User: A helical phenylalanine on the target, a bacterial ASCH domain-containing protein, sits ringed by side chains from a minibinder. How do the two fit together?

Target: MKALSIQPFYATMIAMGCKWIELRSWKTDYRGWILICASTARNKFERTSLMNGHAIAIAELADIRKYNDETDRADAFLYDDETFEGYSWIFNRVIPIVPFPVKGKLHLFEVERELDDLEAIDIDYDTKQYDVDVATWWKENGFIENLDIFGEE

Starting binder: MTAEEIIAEIERRGITSNEEIQVFLLLKLRRFIREEYETSESPEAARARIRAARREVVRAVRVLEEAAQ

The two are predicted to dock like this:
Amino acid sequence: MKALSIQPFYATMIAMGCKWIELRSWKTDYRGWILICASTARNKFERTSLMNGHAIAIAELADIRKYNDETDRADAFLYDDETFEGYSWIFNRVIPIVPFPVKGKLHLFEVERELDDLEAIDIDYDTKQYDVDVATWWKENGFIENLDIFGEE
Amino acid sequence: MTAEEIIAEIERRGITSNEEIQVFLLLKLRRFIREEYETSESPEAARARIRAARREVVRAVRVLEEAAQ
């Protein structure tokens, strides 16, 4: 299936439903499900440690449009002092999956998995605590470490 | 919620692990989004405040990145 490599913090935001616009200088005619992969690319602070080198979710690519600074900046998490010219990739659905190792590549790439090969993480998707339950599942299954802050919520 | 308030809370809780800081930011943002949709007078008002919260998270991340140099 099609896959996209994203910096770990932003890939995790997509998996938790916090982010649905990703910025790229390039576009594709493809629409549909893509595998969201946390890259191993260095980002000095926090964005390089979360589940890096893993596929962590599938997201439905619904649209690609020209970047609009008035509507897209905040939703894409672009810094206030940065400029961007290119395309906004719009995701309308996300399903977190049991993470598995993926060697990321530039652009949209192929991973030898089908939708039927993927396992949605085992949580109650009808709960109001979906985000907490996703993060708790990651901790309990060894994908996120040192998360004492979850046990007290 | 402001970047300054987020960073102060991270410091007050004694959260020093990069992984814990990232998860804390994600949970705080997700909870804010949920609460805004439950309490806001309109979807438009909720979206505006959520956009503002996203900007503050980005500012917090940048401050923490620079401090980690």
């Amino acid at each position: 299936m099609k896959a996209l490599s994203i910096q770990p913090f932003y890939a995790t935001m997509i998996a938790m439903g916090c982010k649905w616009i990703e910025l790229r200088s390039w576009k594709t005619d493809y629409r549909g499900w893509i595998l969201i992969c946390a890259s191993t690319a260095r980002n000095k602070f926090e964005r390089t440690s979360l589940m890096n080198g893993h596929a962590i979710a599938i997201a439905e690519l619904a649209d690609i449009r020209k970047y609009n600074d008035e509507t897209d900046r905040a939703d894409a998490f672009l810094y206030d002092d940065e400029t961007f010219e290119g395309y906004s990739w719009i995701f309308n659905r996300v399903i977190p999956i049991v993470p598995f190792p993926v060697k990321g590549k530039l652009h949209l790439f192929e991973v030898e998995r089908e939708l039927d090969d993927l396992e949605a993480i085992d949580i109650d998707y009808d709960t109001k605590q979906y985000d907490v339950d996703v993060a708790t599942w990651w901790k309990e299954n060894g994908f996120i470490e040192n998360l004492d802050i979850f046990g007290e919520e | 919620m402001t970047a300054e308030e987020i960073i102060a809370e991270i410091e007050r809780r004694g959260i020093t692990s990069n992984e814990e800081i990232q998860v804390f930011l994600l949970l705080k943002l997700r909870r804010f989004i949920r609460e805004e949709y439950e309490t806001s007078e309109s979807p438009e008002a909720a979206r505006a405040r959520i956009r503002a919260a996203r900007r503050e998270v980005v500012r917090a991340v940048r401050v923490l990145e620079e401090a980690a140099q």

Reply: That is target Phe9, which meets binder helices 2 and 3. Helix 2 also covers target Met13, Met16 and Leu147, while helix 3 lies against target Phe45, Phe77 and Tyr79. All structures and binding changes here are computed, not measured. Each round makes swaps in the current lead, the best design so far.

User: Is Gln22Arg predicted to improve on the starting binder?

Reply: No, it is a large step backward. Binder Gln22, in helix 2, rests against target Phe9 and hydrogen-bonds to the Arg47 backbone. The variant cannot be placed reliably, perhaps because a longer, charged side chain does not fit there.

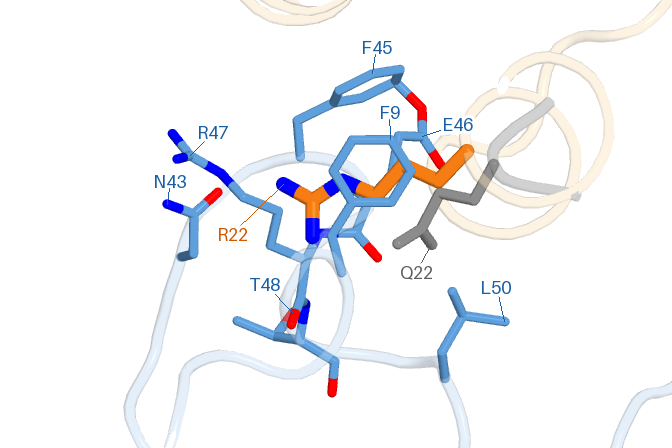
Gln22Arg overlaid on the earlier pose, with the old side chain gray, the new orange, and target residues including Phe9 and Arg47 blue. Throughout, dashed lines are the polar contacts of just the one model drawn; a bond that most other predictions lack is treated as absent in the text.

User: What does Val23Ile + Leu29Gln do to affinity?

Reply: It sharply reduces predicted affinity. In helix 2, binder Val23 contacts target Ile144, Leu147 and Phe150, and binder Leu29 meets target Phe77. No dependable complex emerges afterward. Either crowding at 23 or polarity at 29 could be responsible.

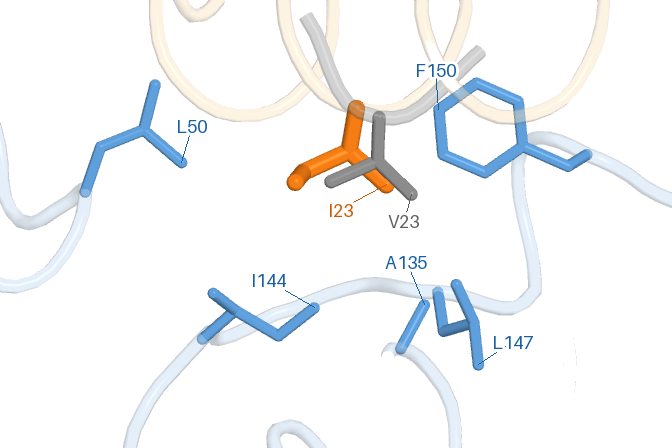
Val23Ile among target Ile144, Leu147 and Phe150.

User: Does Arg30Met still hold onto the target as well?

Reply: No, it is predicted to hold less well. Binder Arg30, in helix 2, lies against target Cys18 and Asp131, while methionine's placement is uncertain. Losing positive charge beside the aspartate may be the cost.

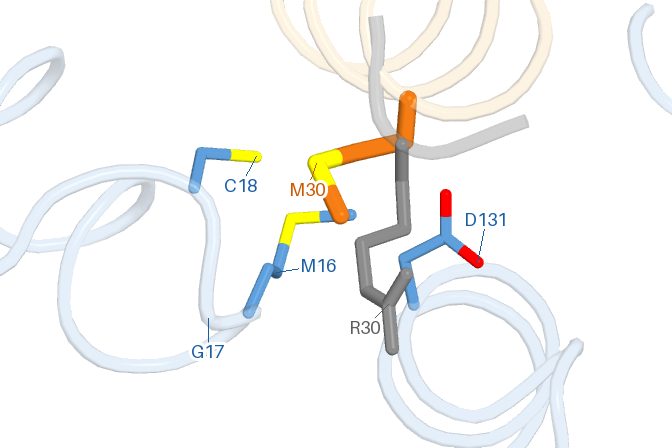
Arg30Met near target Cys18 and Asp131.

User: Would Glu20Gln bind more weakly or more strongly?

Reply: Much more strongly, by prediction, so it becomes the current lead. Binder Glu20, early in helix 2, leans on target Asn146 and Leu147; glutamine instead hydrogen-bonds to the Asn146 backbone. Binder Arg13 also gains a salt bridge to target Glu152. A neutral amide that can donate hydrogen bonds plausibly suits this acidic stretch better.

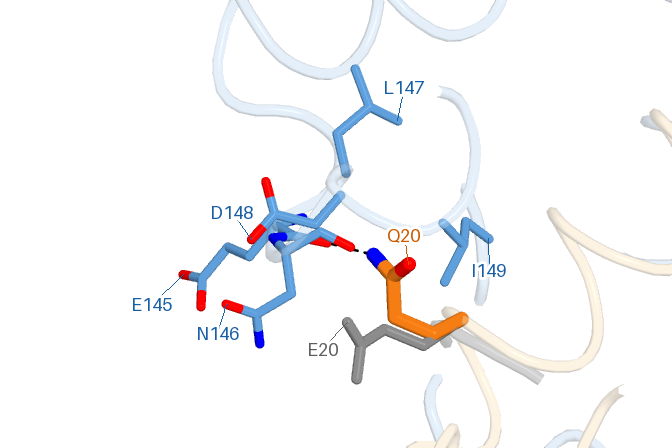
Glu20Gln beside target Asn146 and Leu147.

User: Is Gln20Leu + Leu29Trp a better binder than the current lead?

Reply: No, it is modelled as far poorer. In the lead, binder Gln20 bonds to target Asn146, and binder Leu29 touches target Cys18 and Phe77. The variant has no trustworthy pose, leaving both a lost bond and tryptophan's bulk as suspects.

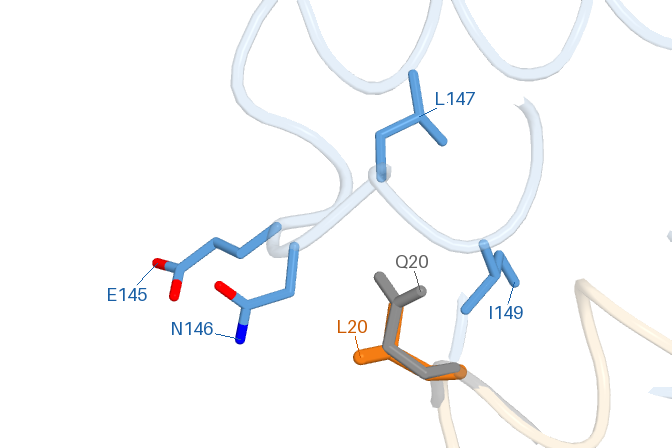
Gln20Leu overlaid on the earlier pose near target Asn146 and Leu147.

User: Is Leu26Ile + Val61Met predicted to be an improvement?

Reply: Yes, a large one, and both swaps carry forward. Binder Ile26, in helix 2, keeps leucine's target partners: Phe9, Thr12, Met13 and Met16. In helix 3, binder Met61 retains target Phe9, Phe45 and Tyr79 and adds Tyr10. A closer hydrophobic fit is plausible, but this round cannot separate the swaps.

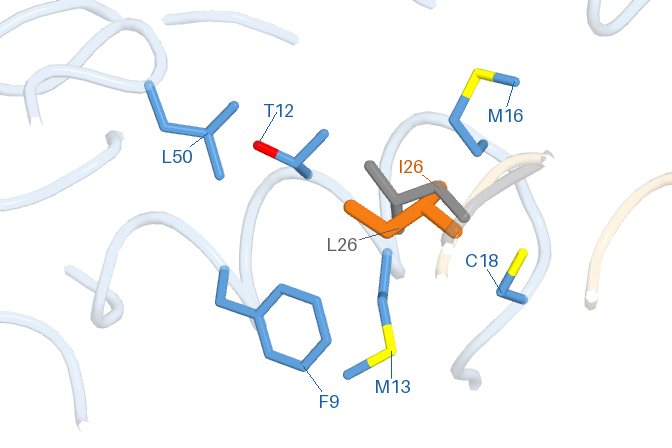
Leu26Ile with target Phe9, Thr12, Met13 and Met16.

User: What does Asn18His + Arg54Lys do to affinity?

Reply: It leaves predicted affinity about level, so the lead stands. In helix 2, binder His18 loses asparagine's packing and backbone bond with target Phe45 and only grazes Glu46. In helix 3, binder Lys54 preserves arginine's salt bridge to target Asp75 and its bond to the Cys18 backbone.

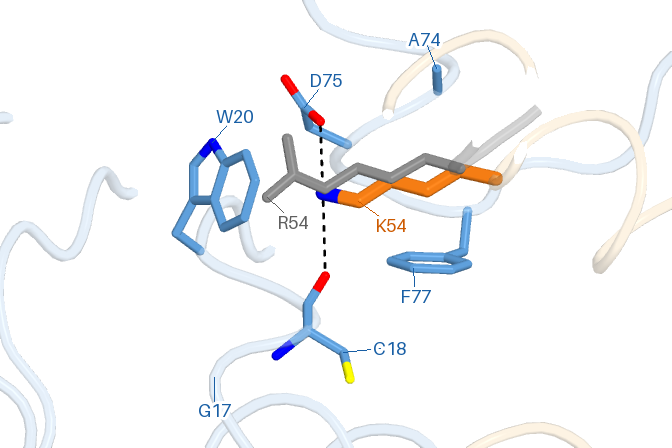
Arg54Lys near target Cys18, Asp75 and Phe77.

User: Does Gln20Leu alone hold on as well as the lead?

Reply: Yes, about as well in the model, though it is not kept. Leucine trades the bond to target Asn146 for contact with Leu147. This points to Leu29Trp in the earlier loss, and suggests that shedding the charge at binder position 20 matters more than the bond.

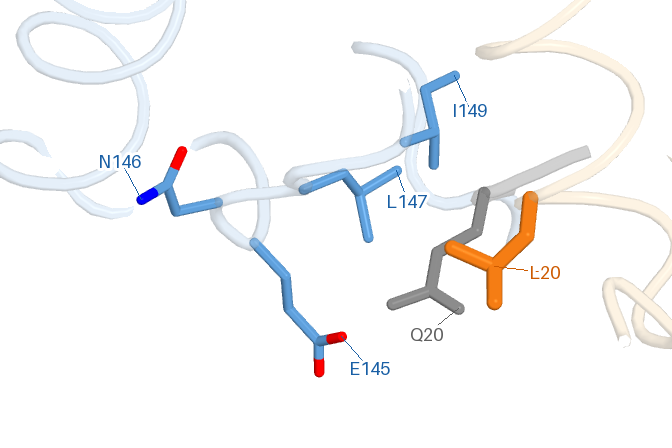
Gln20Leu beside target Asn146 and Leu147.

User: Would Arg13Gly bind more weakly or more strongly?

Reply: Probably neither; the predictions are roughly equal. Binder Arg13, in helix 1, bonds to the target's Ile149 backbone and pairs with Glu152, whereas glycine makes no lasting contact. Arginine stays, but those links appear dispensable.

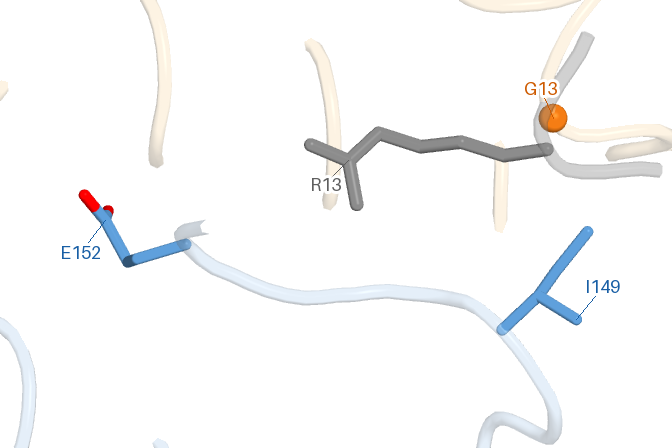
Arg13Gly near target Ile149 and Glu152.

User: Is the Ile15Tyr version a better binder?

Reply: No, it is predicted to be on par, and is not adopted. Binder Ile15, in a loop, just brushes target Ile149. Tyrosine covers both Leu147 and Ile149, but binder Gln20 loses its backbone bond, possibly offsetting that.

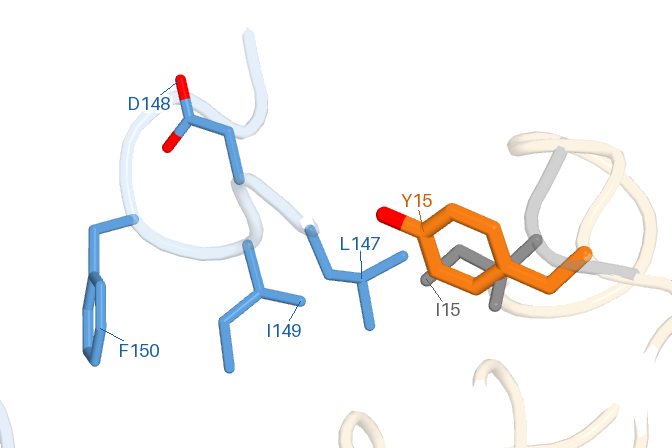
Ile15Tyr beside target Leu147 and Ile149.

User: Is Met61Val predicted to improve on the lead?

Reply: No, it is roughly equal, so methionine remains. Valine keeps target Phe9 and Phe45 but gives up Tyr10 and Tyr79. Since this reversal costs little, Leu26Ile probably accounts for the pair's earlier gain, perhaps through the shape of its branching.

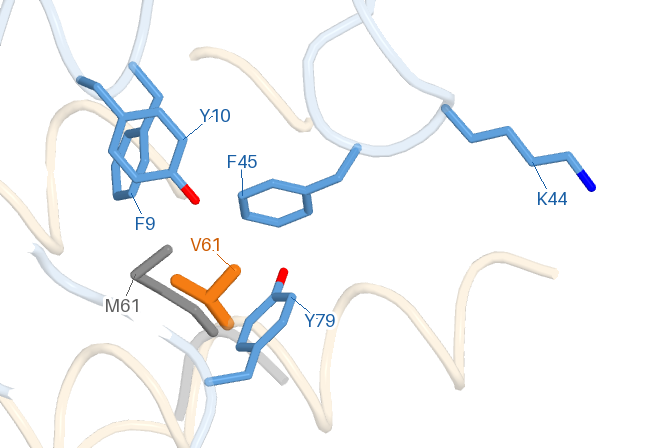
Met61Val among target Phe9, Tyr10, Phe45 and Tyr79.

User: What does Ile26Val + Arg30Ile do to affinity?

Reply: It greatly reduces predicted affinity. Binder Ile26 fills the patch around target Met13, and binder Arg30 spans target Met16, Cys18 and Asp131. The variant finds no convincing placement. Valine may underfill the patch, and replacing Arg30 has hurt before, but their shares are unknown.

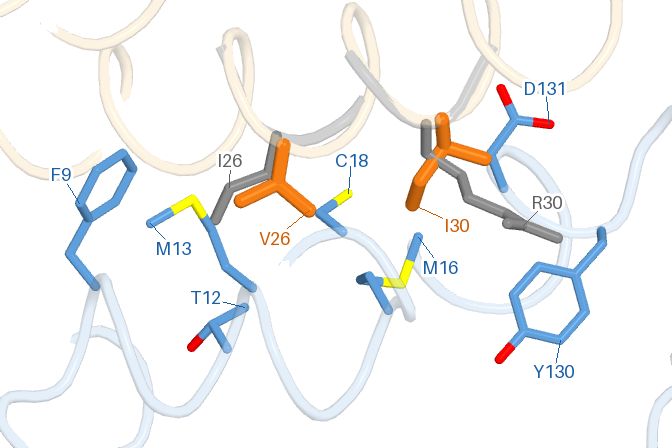
Ile26Val + Arg30Ile overlaid on the earlier pose near target Met13, Met16 and Asp131.

User: Does Ser17Ile + Glu38Gln hold on as well?

Reply: No, its predicted hold is weaker. Binder Ser17, in the loop before helix 2, hydrogen-bonds to target Glu145, while isoleucine finds no steady partner. Binder Glu19 also loses contacts, including target Leu50 and Ile144. Binder position 38, in helix 2, merely shifts a faint touch from target Lys128 to Thr127. The loop swap looks likelier to matter, but is not isolated.

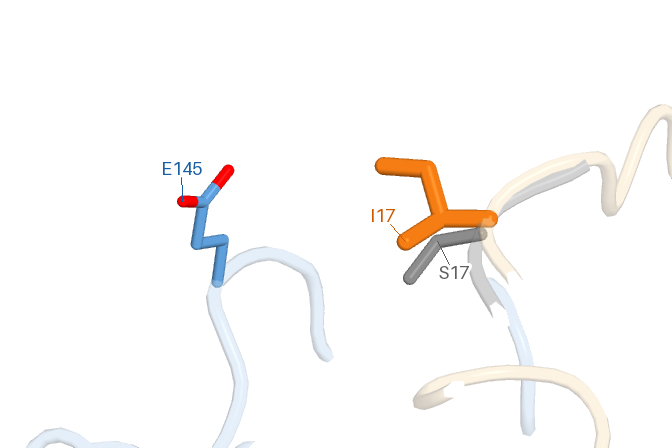
Ser17Ile beside target Glu145.

User: Would Leu27Phe weaken binding or strengthen it?

Reply: Neither is expected, and leucine stays. Both side chains reach target Ala135 and Phe150 from helix 2, with phenylalanine exchanging Asp131 for Met16. There seems to be room for a ring, without reward.

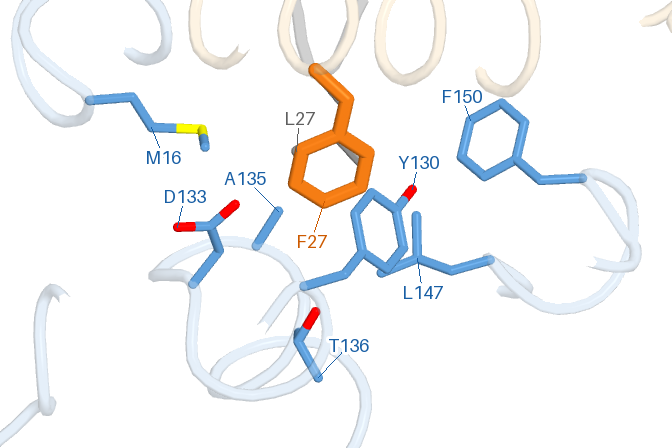
Leu27Phe among target Met16, Ala135 and Phe150.

User: Is Arg34Lys + Glu65Asp a better binder?

Reply: No, it is computed to be on par, leaving the lead unchanged. In helix 2, binder Lys34 moves arginine's salt bridge from target Asp131 to Asp133. In helix 3, the shorter binder Asp65 loses contact with target Phe45 and the hydrogen bond to Tyr79.

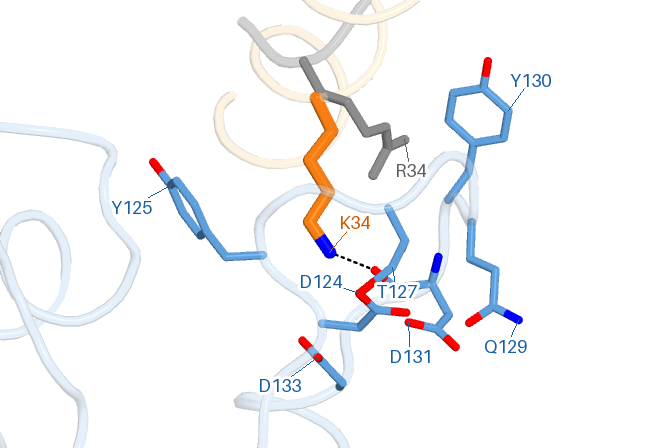
Arg34Lys near target Asp131 and Asp133.

User: Is Met61Leu predicted to be an improvement?

Reply: No, it is about equal and is not kept. Like valine, leucine holds target Phe9 and Phe45 without Tyr10 or Tyr79, so methionine's reach again looks optional.

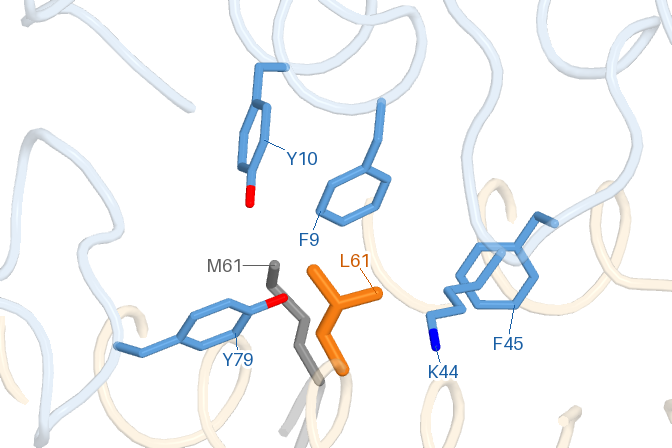
Met61Leu with target Phe9, Tyr10, Phe45 and Tyr79.

User: What does Ser17Lys do to affinity?

Reply: It leaves modelled affinity essentially alone, and serine stays. Lysine only skims target Glu145, so losing serine's hydrogen bond cannot by itself explain the setback with Ser17Ile + Glu38Gln.

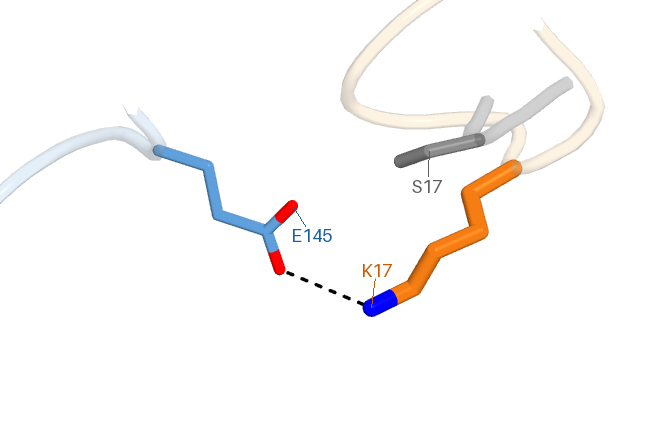
Ser17Lys beside target Glu145.

User: Does Glu19Ala + Met61Lys still hold on as well?

Reply: Yes, about as well by prediction, so the lead stands. Binder Glu19, in helix 2, bonds to target Ser49 and contacts Leu50, Ile144 and Glu145. Alanine gives up most of that, but may relieve repulsion from Glu145. Binder Lys61 still lies against target Phe9 and Phe45, adding a salt bridge to Glu46 and a hydrogen bond to Tyr79.

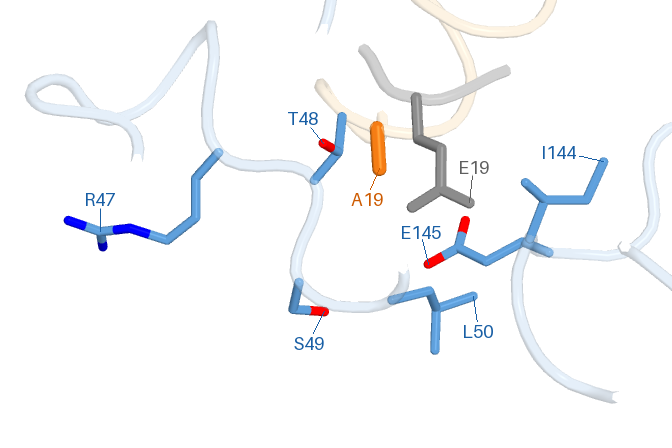
Glu19Ala near target Ser49, Leu50 and Glu145.

User: Which design comes out best overall?

Reply: Glu20Gln + Leu26Ile + Val61Met, which has a confidently modelled interface and is predicted to bind far better than the start.

Final binder: MTAEEIIAEIERRGITSNEQIQVFLILKLRRFIREEYETSESPEAARARIRAARREVVRAMRVLEEAAQ

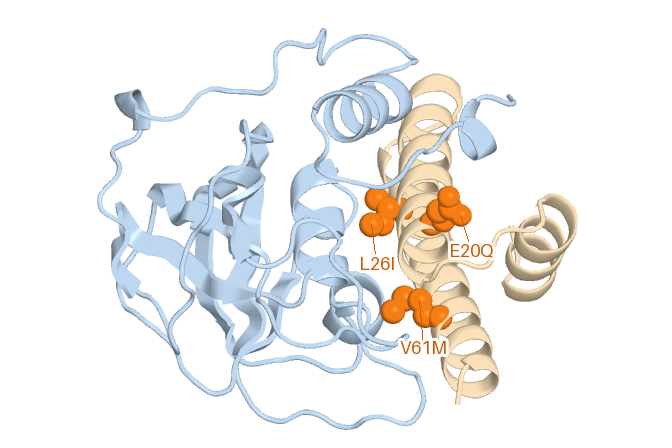
The final complex, target pale blue and binder pale orange, with Glu20Gln, Leu26Ile and Val61Met as orange spheres.

User: What does this target want from a binder?

Reply: The predictions favor a closely fitted hydrophobic face on helix 2, with binder Ile26 against target Phe9, Thr12, Met13 and Met16. They also favor an uncharged residue at binder position 20, where glutamine and leucine both serve and glutamate is best avoided.

Binder Gln22 and Arg30 are worth keeping, since arginine at 22 and methionine at 30 each lower predicted binding. Binder Val23 and Leu29 look worth keeping too, and a bulky or polar residue at 29 seems risky, though that evidence comes from paired swaps.

Helix 3 covers target Phe45, Phe77 and Tyr79 and offers positive charge to Asp75. Binder position 61 accepts valine, leucine, methionine or, alongside Glu19Ala, lysine, all of which lay hydrocarbon against target Phe9 and Phe45. Binder position 27 takes leucine or phenylalanine. At the rim, such as binder positions 13 and 15, adding or removing contacts makes little predicted difference.